Mutating an antibody Fv against a D-alanyl carrier protein

The target, D-alanyl carrier protein from Lactobacillaceae: MDTKTVVLNILEDLSGEDLSSNLDTELFDSAILDSMDTVQLVLELEEQLDVQIPVSEFNREDWKTPQLIINQVESLK

The starting antibody: VH: QVQLQESGPGLVKPSETLSLTCTVSGYSGVDRYGYNWIRQPFGKGLEWMGYINKLGRTHFNPSLKNRVTISRDTSKNQFSLKLSSVTAADTAVYYCARDGGGIGMAYWGQGTTVTVSS VL: DIQMTQSPSSLSASVGDRVTITCRASQDIRFWLNWYQQKPGKAPKLLIYYASDLASGVPSRFSGSGSGTDYTFTISSLQPEDIATYFCQQEYAFPVTFGGGTKLEIK

In silico complex, binder last:
Amino acid sequence: MDTKTVVLNILEDLSGEDLSSNLDTELFDSAILDSMDTVQLVLELEEQLDVQIPVSEFNREDWKTPQLIINQVESLK
Amino acid sequence: QVQLQESGPGLVKPSETLSLTCTVSGYSGVDRYGYNWIRQPFGKGLEWMGYINKLGRTHFNPSLKNRVTISRDTSKNQFSLKLSSVTAADTAVYYCARDGGGIGMAYWGQGTTVTVSS
Amino acid sequence: DIQMTQSPSSLSASVGDRVTITCRASQDIRFWLNWYQQKPGKAPKLLIYYASDLASGVPSRFSGSGSGTDYTFTISSLQPEDIATYFCQQEYAFPVTFGGGTKLEIK
């Protein structure tokens, strides 16, 4: 599966929301994801997409929407 | 503003089931956030008991040996704790707390004391 | 389970002192480390999350740092109202675990 599909599936699994029509939705300030979801998100992205997310590169401003997450993961491949 | 309030009996007999409820008010809901139960014996540290996420999925502390059940009632905006087969070692202050949008447990109830005694 | 070893267990310091408390995790927790303040008879209050970010309304004299397994909480200039017990807490993996606490007293 492509990166976009995998990211959206993970986000739906964690949040219960289908975000495929809302890629610019803010995930953290809206509470779509909570702190435990954030940890699970990072772990699932690393496992399912075979990427390593350096701790110094993870910050909520650069990861706060589905589109930003897709972009960040693509840049790590 | 989010407020959490624990409620339930303050005294439970050994071998019985401890049952507590956390009522959530403000712009928050048990189907919109994840929630935790934490306990603290008097003068001691904090022990995480379990968590229920916005989808109703649960995680429990294995140290509690499957004695813990966490559930929710979205119509009453409440979530509940059951701890079975209690002993005096379960005497503690019990807190409910919300995960706050990626900032840890920012919202806590005031706590309720439960004493396990004959 | 990830064990959190917090030190010291108690600490006595004077107003104006720099206070440092440490937590060591039994494995890498990738900055998923929070610090709480608890005053007697009260629920814990979140001070620091994600190792170094201040929670809303928390004075700037409180700070956090660290990485991997080793994390530090600092009060740059101790105030009388800072008398409390302080806890670290990891949320990198279930079960969520807390440090044993540091009871801070004013001399």

The site centres on target D34 and S35, a polar pair leading into a helix that presents hydrophobic M36, V39, V42 and L43, then acidic E46. Target residues D13 to E17 form one flank, and V55, F58 and R60 another.

Antibody residues are marked heavy or light and numbered sequentially along each chain. Each round mutates the baseline, the best design so far. All structures and effects come from comparing computed models, not from measurement.

Round 1. Consider heavy Y33F/L55N. Does it raise, lower or preserve binding to the target?

Prediction: It lowers binding. In the baseline, heavy Y33 rests against target A31, and heavy L55 against target S15 and G16. One mutation removes a hydroxyl and the other makes a nonpolar contact polar. The variant has no reliable pose, and either could be responsible.

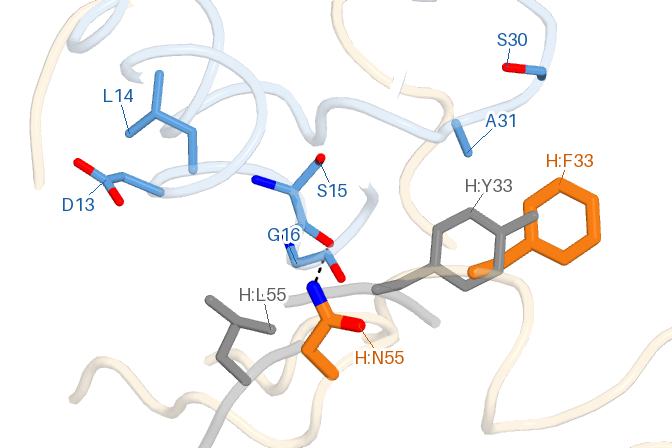
Heavy Y33F/L55N near target D13 to G16, S30 and A31, with old side chains gray, new ones orange and target residues blue. In every panel, a dashed line is a polar contact in that particular model; the discussion ignores those that don't recur across predictions.

Round 2. Does heavy G34R/R57G help or hurt?

Prediction: It hurts. Heavy G34 only grazes target D34, while heavy R57 hydrogen-bonds to the backbone of target D13. The variant cannot be placed with confidence. Arginine may be too bulky at heavy 34 despite the nearby acid, or removing heavy R57 may be the cost.

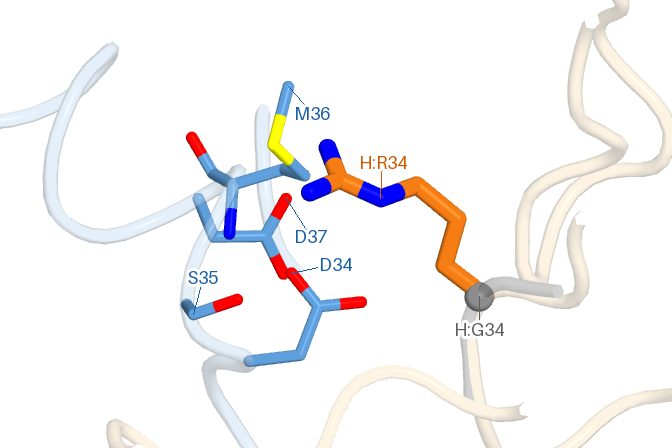
Heavy G34R laid onto the baseline pose, beside target D34 to D37.

Round 3. Would you expect heavy Y51Q/L55F to loosen the antibody's hold?

Prediction: Yes, the modelled hold loosens. Heavy Y51 hydrogen-bonds to target D34 and lies against target M36, two jobs that glutamine may struggle to combine. Phenylalanine also adds bulk where heavy L55 meets target S15 and G16. The new pose is uncertain, and the two effects cannot be separated.

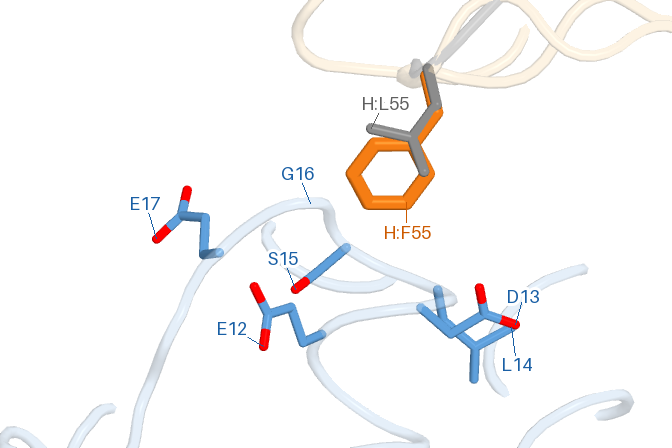
Heavy L55F laid onto the baseline pose, beside target E12 to E17.

Round 4. Does light W32I make this antibody a better binder?

Prediction: No, a worse one. Light W32 spreads across target T38, V39 and F58. No dependable pose emerges with isoleucine, which is hydrophobic too but probably cannot cover the same surface as the broad ring.

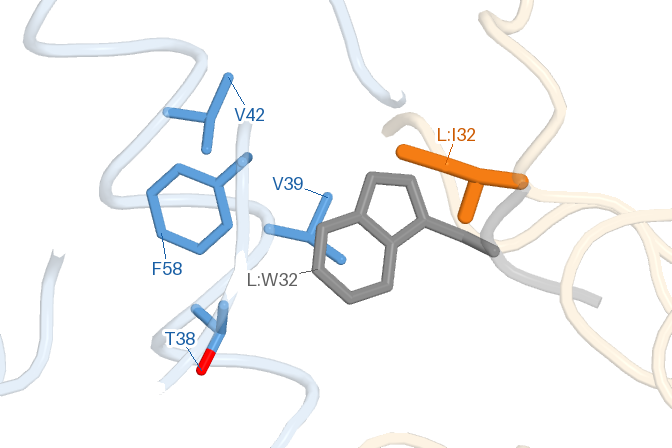
Light W32I with target T38, V39, V42 and F58.

Round 5. How would you characterise the impact of heavy Y51P/R57G on the bound state?

Prediction: The bound state is destabilised. The side chains that hydrogen-bond to target D34 and D13 both go, and proline may distort the antibody's backbone. The pose is unresolved. Both positions have now appeared in two losing pairs, but neither has been changed alone.

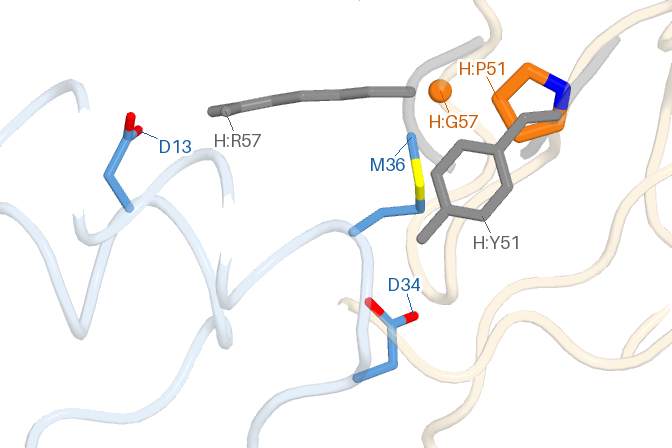
Heavy Y51P/R57G laid onto the baseline pose, with target D13, D34 and M36.

Round 6. Consider light R30W. Is binding raised, lowered or preserved?

Prediction: It is lowered. Light R30 forms a salt bridge with target E46 and leans on target V55. Tryptophan offers nonpolar surface but no positive charge, so the missing bridge is a likely cause, though its own contacts are uncertain.

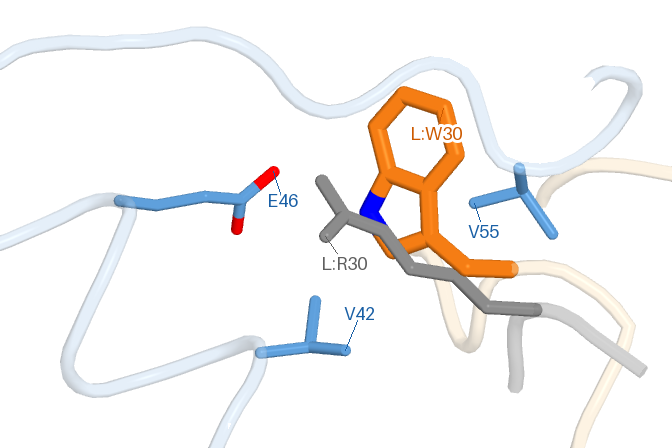
Light R30W with target V42, E46 and V55.

Round 7. Does heavy G102A/light V96L help or hurt?

Prediction: It helps, and the pair enters the baseline. Heavy A102 keeps the glycine's backbone hydrogen bond to target R60, and light L96 touches target M36 as valine does. With the partners unchanged, the gain may come from a less flexible CDR-H3, a snugger fit around the methionine, or both.

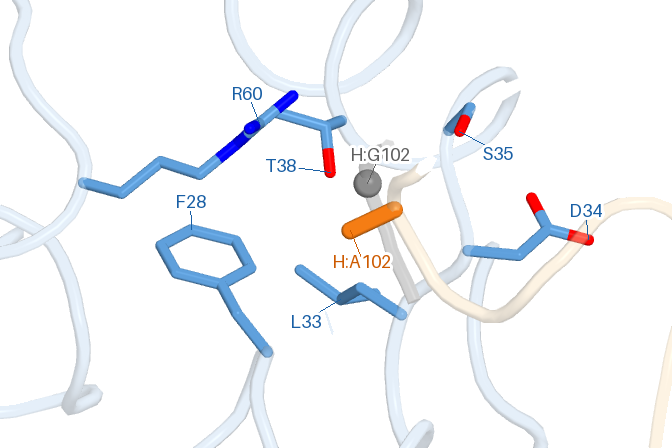
Heavy G102A with target F28, L33 to S35, T38 and R60.

Round 8. Would you expect heavy L55N/light Y92L to loosen the hold on the target?

Prediction: Yes, it loosens greatly. Heavy L55 contacts target S15 and G16, and the light Y92 ring contacts target L43. Both patches may suffer, but there is no trustworthy pose to show it. Heavy L55N recurs from round 1, again with a partner, so its share is unknown.

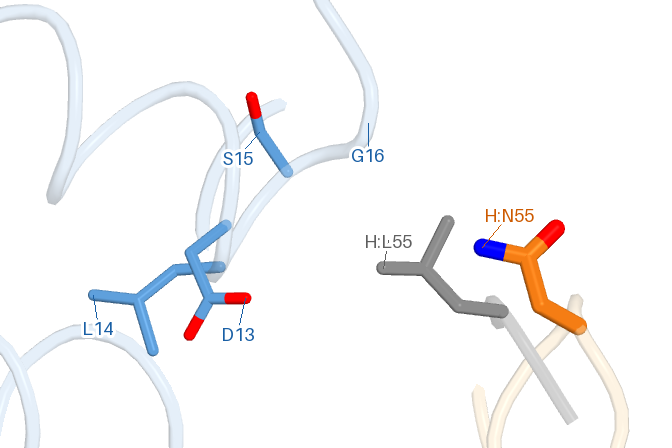
Heavy L55N laid onto the baseline pose, beside target D13 to G16.

Round 9. Does light E91D make for a better binder?

Prediction: No, a far worse one. In this baseline, light E91 only brushes target S35, M36 and V39. Aspartate keeps the charge and is one carbon shorter, yet the variant finds no convincing pose. Such faint contacts do not explain so large a loss.

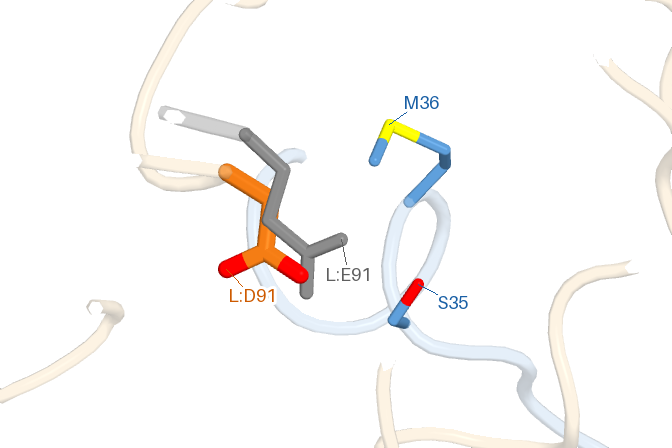
Light E91D with target S35 and M36.

Round 10. What does light F31G do to the bound state?

Prediction: It leaves stability about the same, and the baseline stands. Light F31 sits against target V55, which glycine scarcely reaches. Elsewhere, heavy A102 loses its hydrogen bond to target R60 but meets target F28, and light W32 gains target V42. These and other exchanges may balance, suggesting that the ring is dispensable.

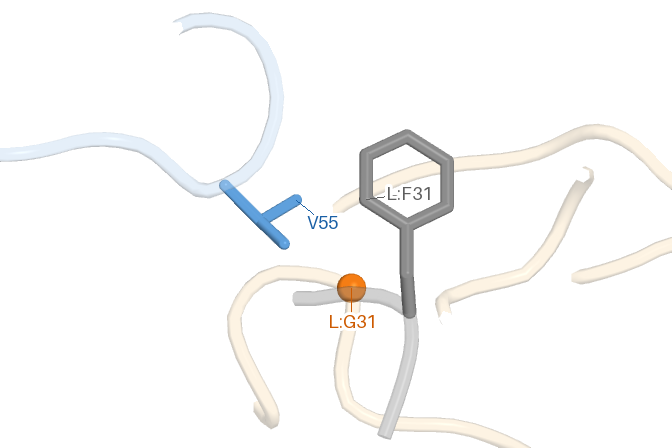
Light F31G with target V55.

Round 11. Consider heavy A102W. Does binding rise, fall or hold steady?

Prediction: It falls. Heavy A102 bonds to target R60 through its backbone, which needs no large side chain. Tryptophan yields no reliable pose, plausibly because it crowds the place where CDR-H3 meets the target.

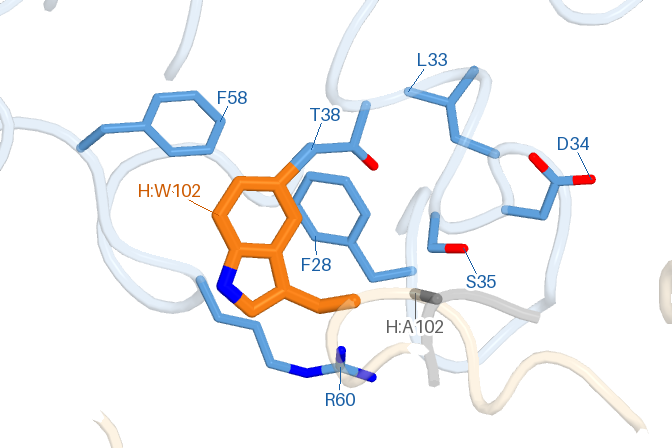
Heavy A102W with target F28, L33 to S35, T38, F58 and R60.

Round 12. Does heavy G34A help or hurt?

Prediction: It helps greatly and joins the baseline. The added methyl group settles against target D34, which glycine hardly touches, and heavy D99 no longer lies close to that like charge. New packing also links heavy K54 to target I32, heavy A102 to target F28, and light W32 to target V42. Alanine seems to fill a small gap and ease repulsion, where the arginine of round 2 may not fit.

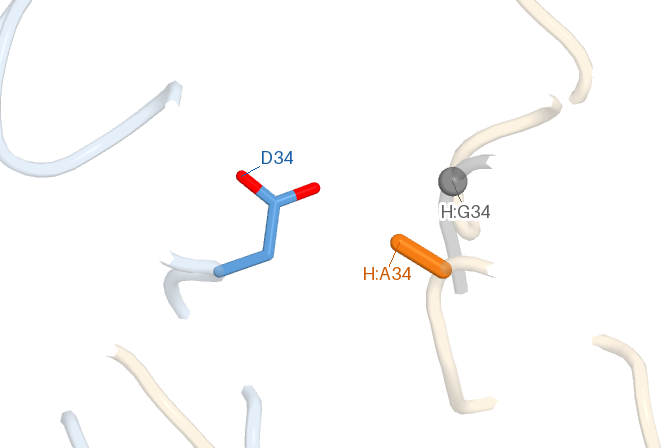
Heavy G34A with target D34.

Round 13. Would you expect heavy A102I to loosen the antibody's grip?

Prediction: Yes, by a wide margin. Heavy A102 touches target F28 and hydrogen-bonds to target R60, whereas isoleucine presses on target T38, F58 and R60. Heavy D99 again approaches target D34, light L96 leaves target M36, and a backbone bond to target S35 passes from heavy I103 to heavy G101. The branched side chain probably displaces the loop at a cost its new contacts cannot repay.

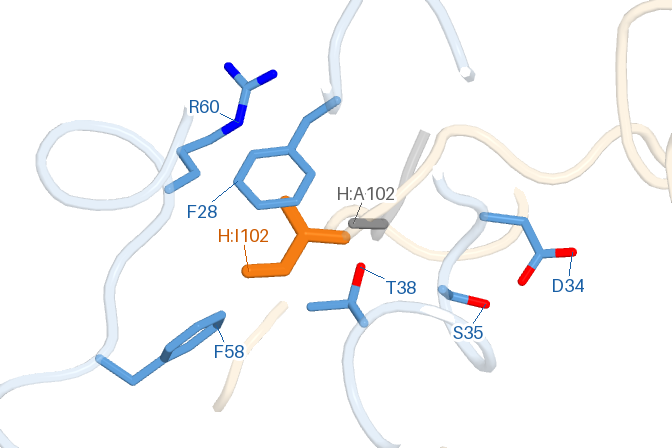
Heavy A102I with target F28, D34, S35, T38, F58 and R60.

Round 14. Does light F31D/Y92F make this a better binder?

Prediction: Yes, it does, and both mutations are carried forward. Light D31 retains the contact with target V55. Light Y92 now rests on target V39, while phenylalanine reaches both V39 and L43. Heavy A102 also gains target T38, and light Y49 gains target R60. A ring without a hydroxyl may better suit the hydrophobic helix face, though neither mutation is tested alone.

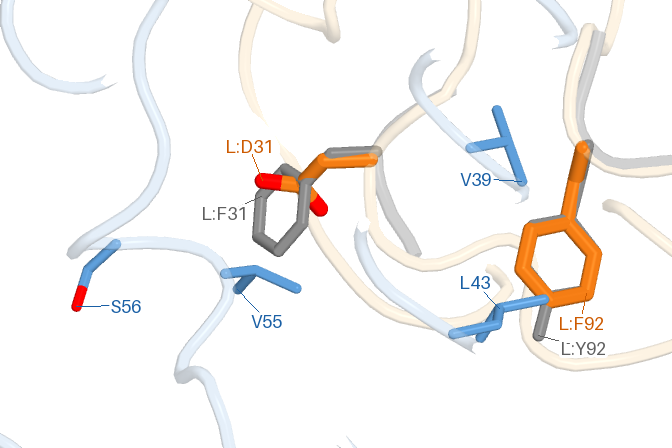
Light F31D/Y92F with target V39, L43, V55 and S56.

Round 15. How would you characterise the effect of light R30M on the bound state?

Prediction: It is strongly destabilised. Methionine keeps the contact with target V55 and adds F58, but forfeits arginine's salt bridge to target E46 and hydrogen bond to the target I53 backbone. Among other shifts, heavy A34 parts from target D34, and heavy K54 loses a salt bridge to target E17. As in round 6, nonpolar surface appears a poor substitute for charge here.

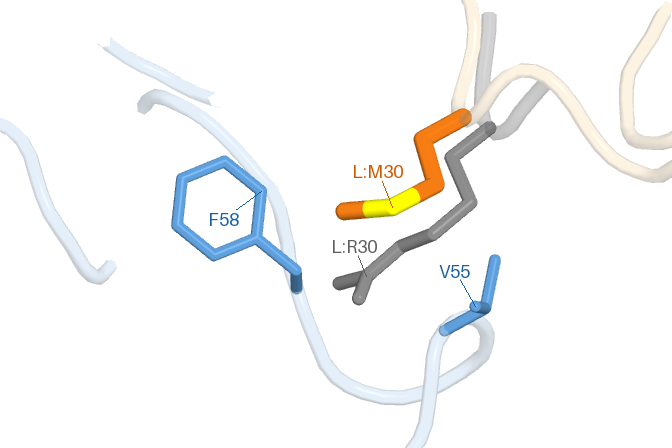
Light R30M with target V55 and F58, the baseline antibody laid onto the new pose.

Round 16. Consider heavy L55I/light E91D. Does it raise, lower or preserve binding?

Prediction: It roughly preserves binding, and the baseline is unchanged. Isoleucine only skims target S15 and G16, aspartate draws back from glutamate's contact with target S35, and heavy K54 loses its bond to the target I32 backbone. The contrast with round 9 may reflect the newer baseline or the partner mutation; the contacts do not settle it.

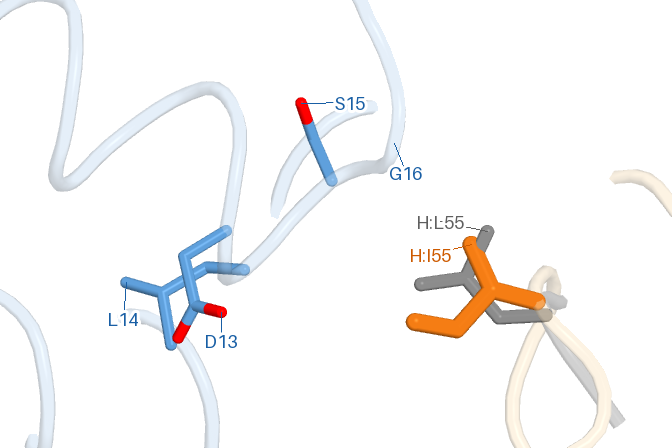
Heavy L55I with target D13 to G16.

Round 17. Does light E91T help or hurt?

Prediction: It hurts badly. Light E91 lies against target S35, which threonine hardly reaches, and the pose shifts. Heavy D99 moves near target D34, heavy L55 loses target S15, and heavy G101 loses its backbone bond to target R60. Glutamate may help seat the antibody, but charge alone cannot be the reason, given round 9.

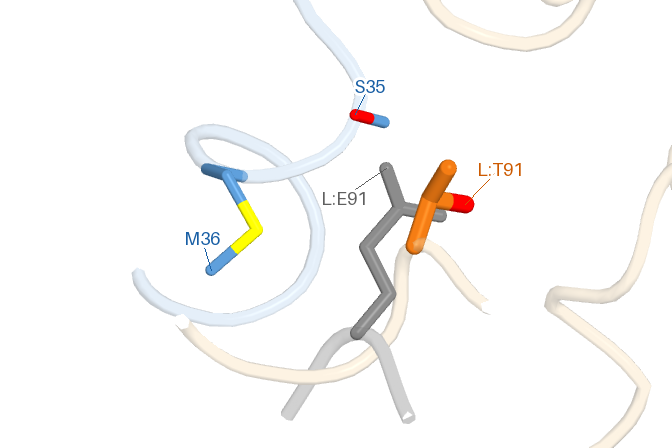
Light E91T with target S35 and M36.

The best design comes from round 14 and carries heavy G34A/G102A with light F31D/Y92F/V96L. It is predicted to bind far better than the start, with a confidently modelled interface.

Its sequence: VH: QVQLQESGPGLVKPSETLSLTCTVSGYSGVDRYAYNWIRQPFGKGLEWMGYINKLGRTHFNPSLKNRVTISRDTSKNQFSLKLSSVTAADTAVYYCARDGGAIGMAYWGQGTTVTVSS VL: DIQMTQSPSSLSASVGDRVTITCRASQDIRDWLNWYQQKPGKAPKLLIYYASDLASGVPSRFSGSGSGTDYTFTISSLQPEDIATYFCQQEFAFPLTFGGGTKLEIK

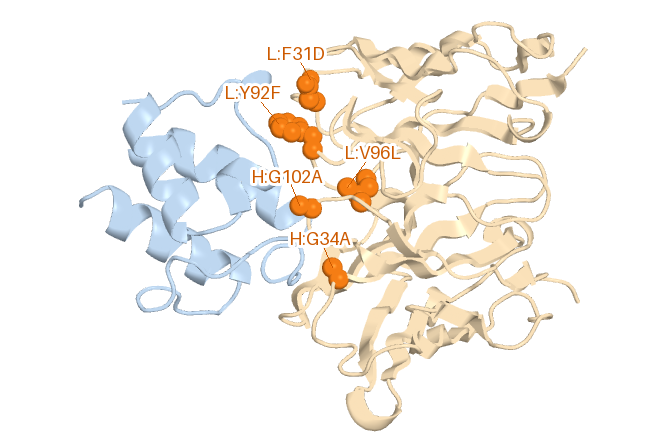
The final complex, with the target pale blue, the antibody pale orange and the mutated side chains as orange spheres.

What does this target want from a binder? At the centre, the predictions favor a close fit from small side chains. Alanine at heavy 34 meets target D34, which also hydrogen-bonds to heavy Y51. Alanine at heavy 102 meets target F28 and T38, while heavy D99 and the CDR-H3 backbone hydrogen-bond to target S35.

Along the helix, the favored design offers hydrophobic cover: light W32 and F92 over target V39, V42 and L43, and light F94 and L96 on target M36. Arginine at light 30 pairs with target E46, and glutamate is the safest choice at light 91, whereas light 31 tolerates very different residues. Heavy K54, L55 and R57 hold the flank from target D13 to E17, although none is tested alone.

The predictions argue against bulk at heavy 102, a hydrophobic replacement for light R30, loss of the light W32 ring, and changes that bring heavy D99 close to the like charge of target D34.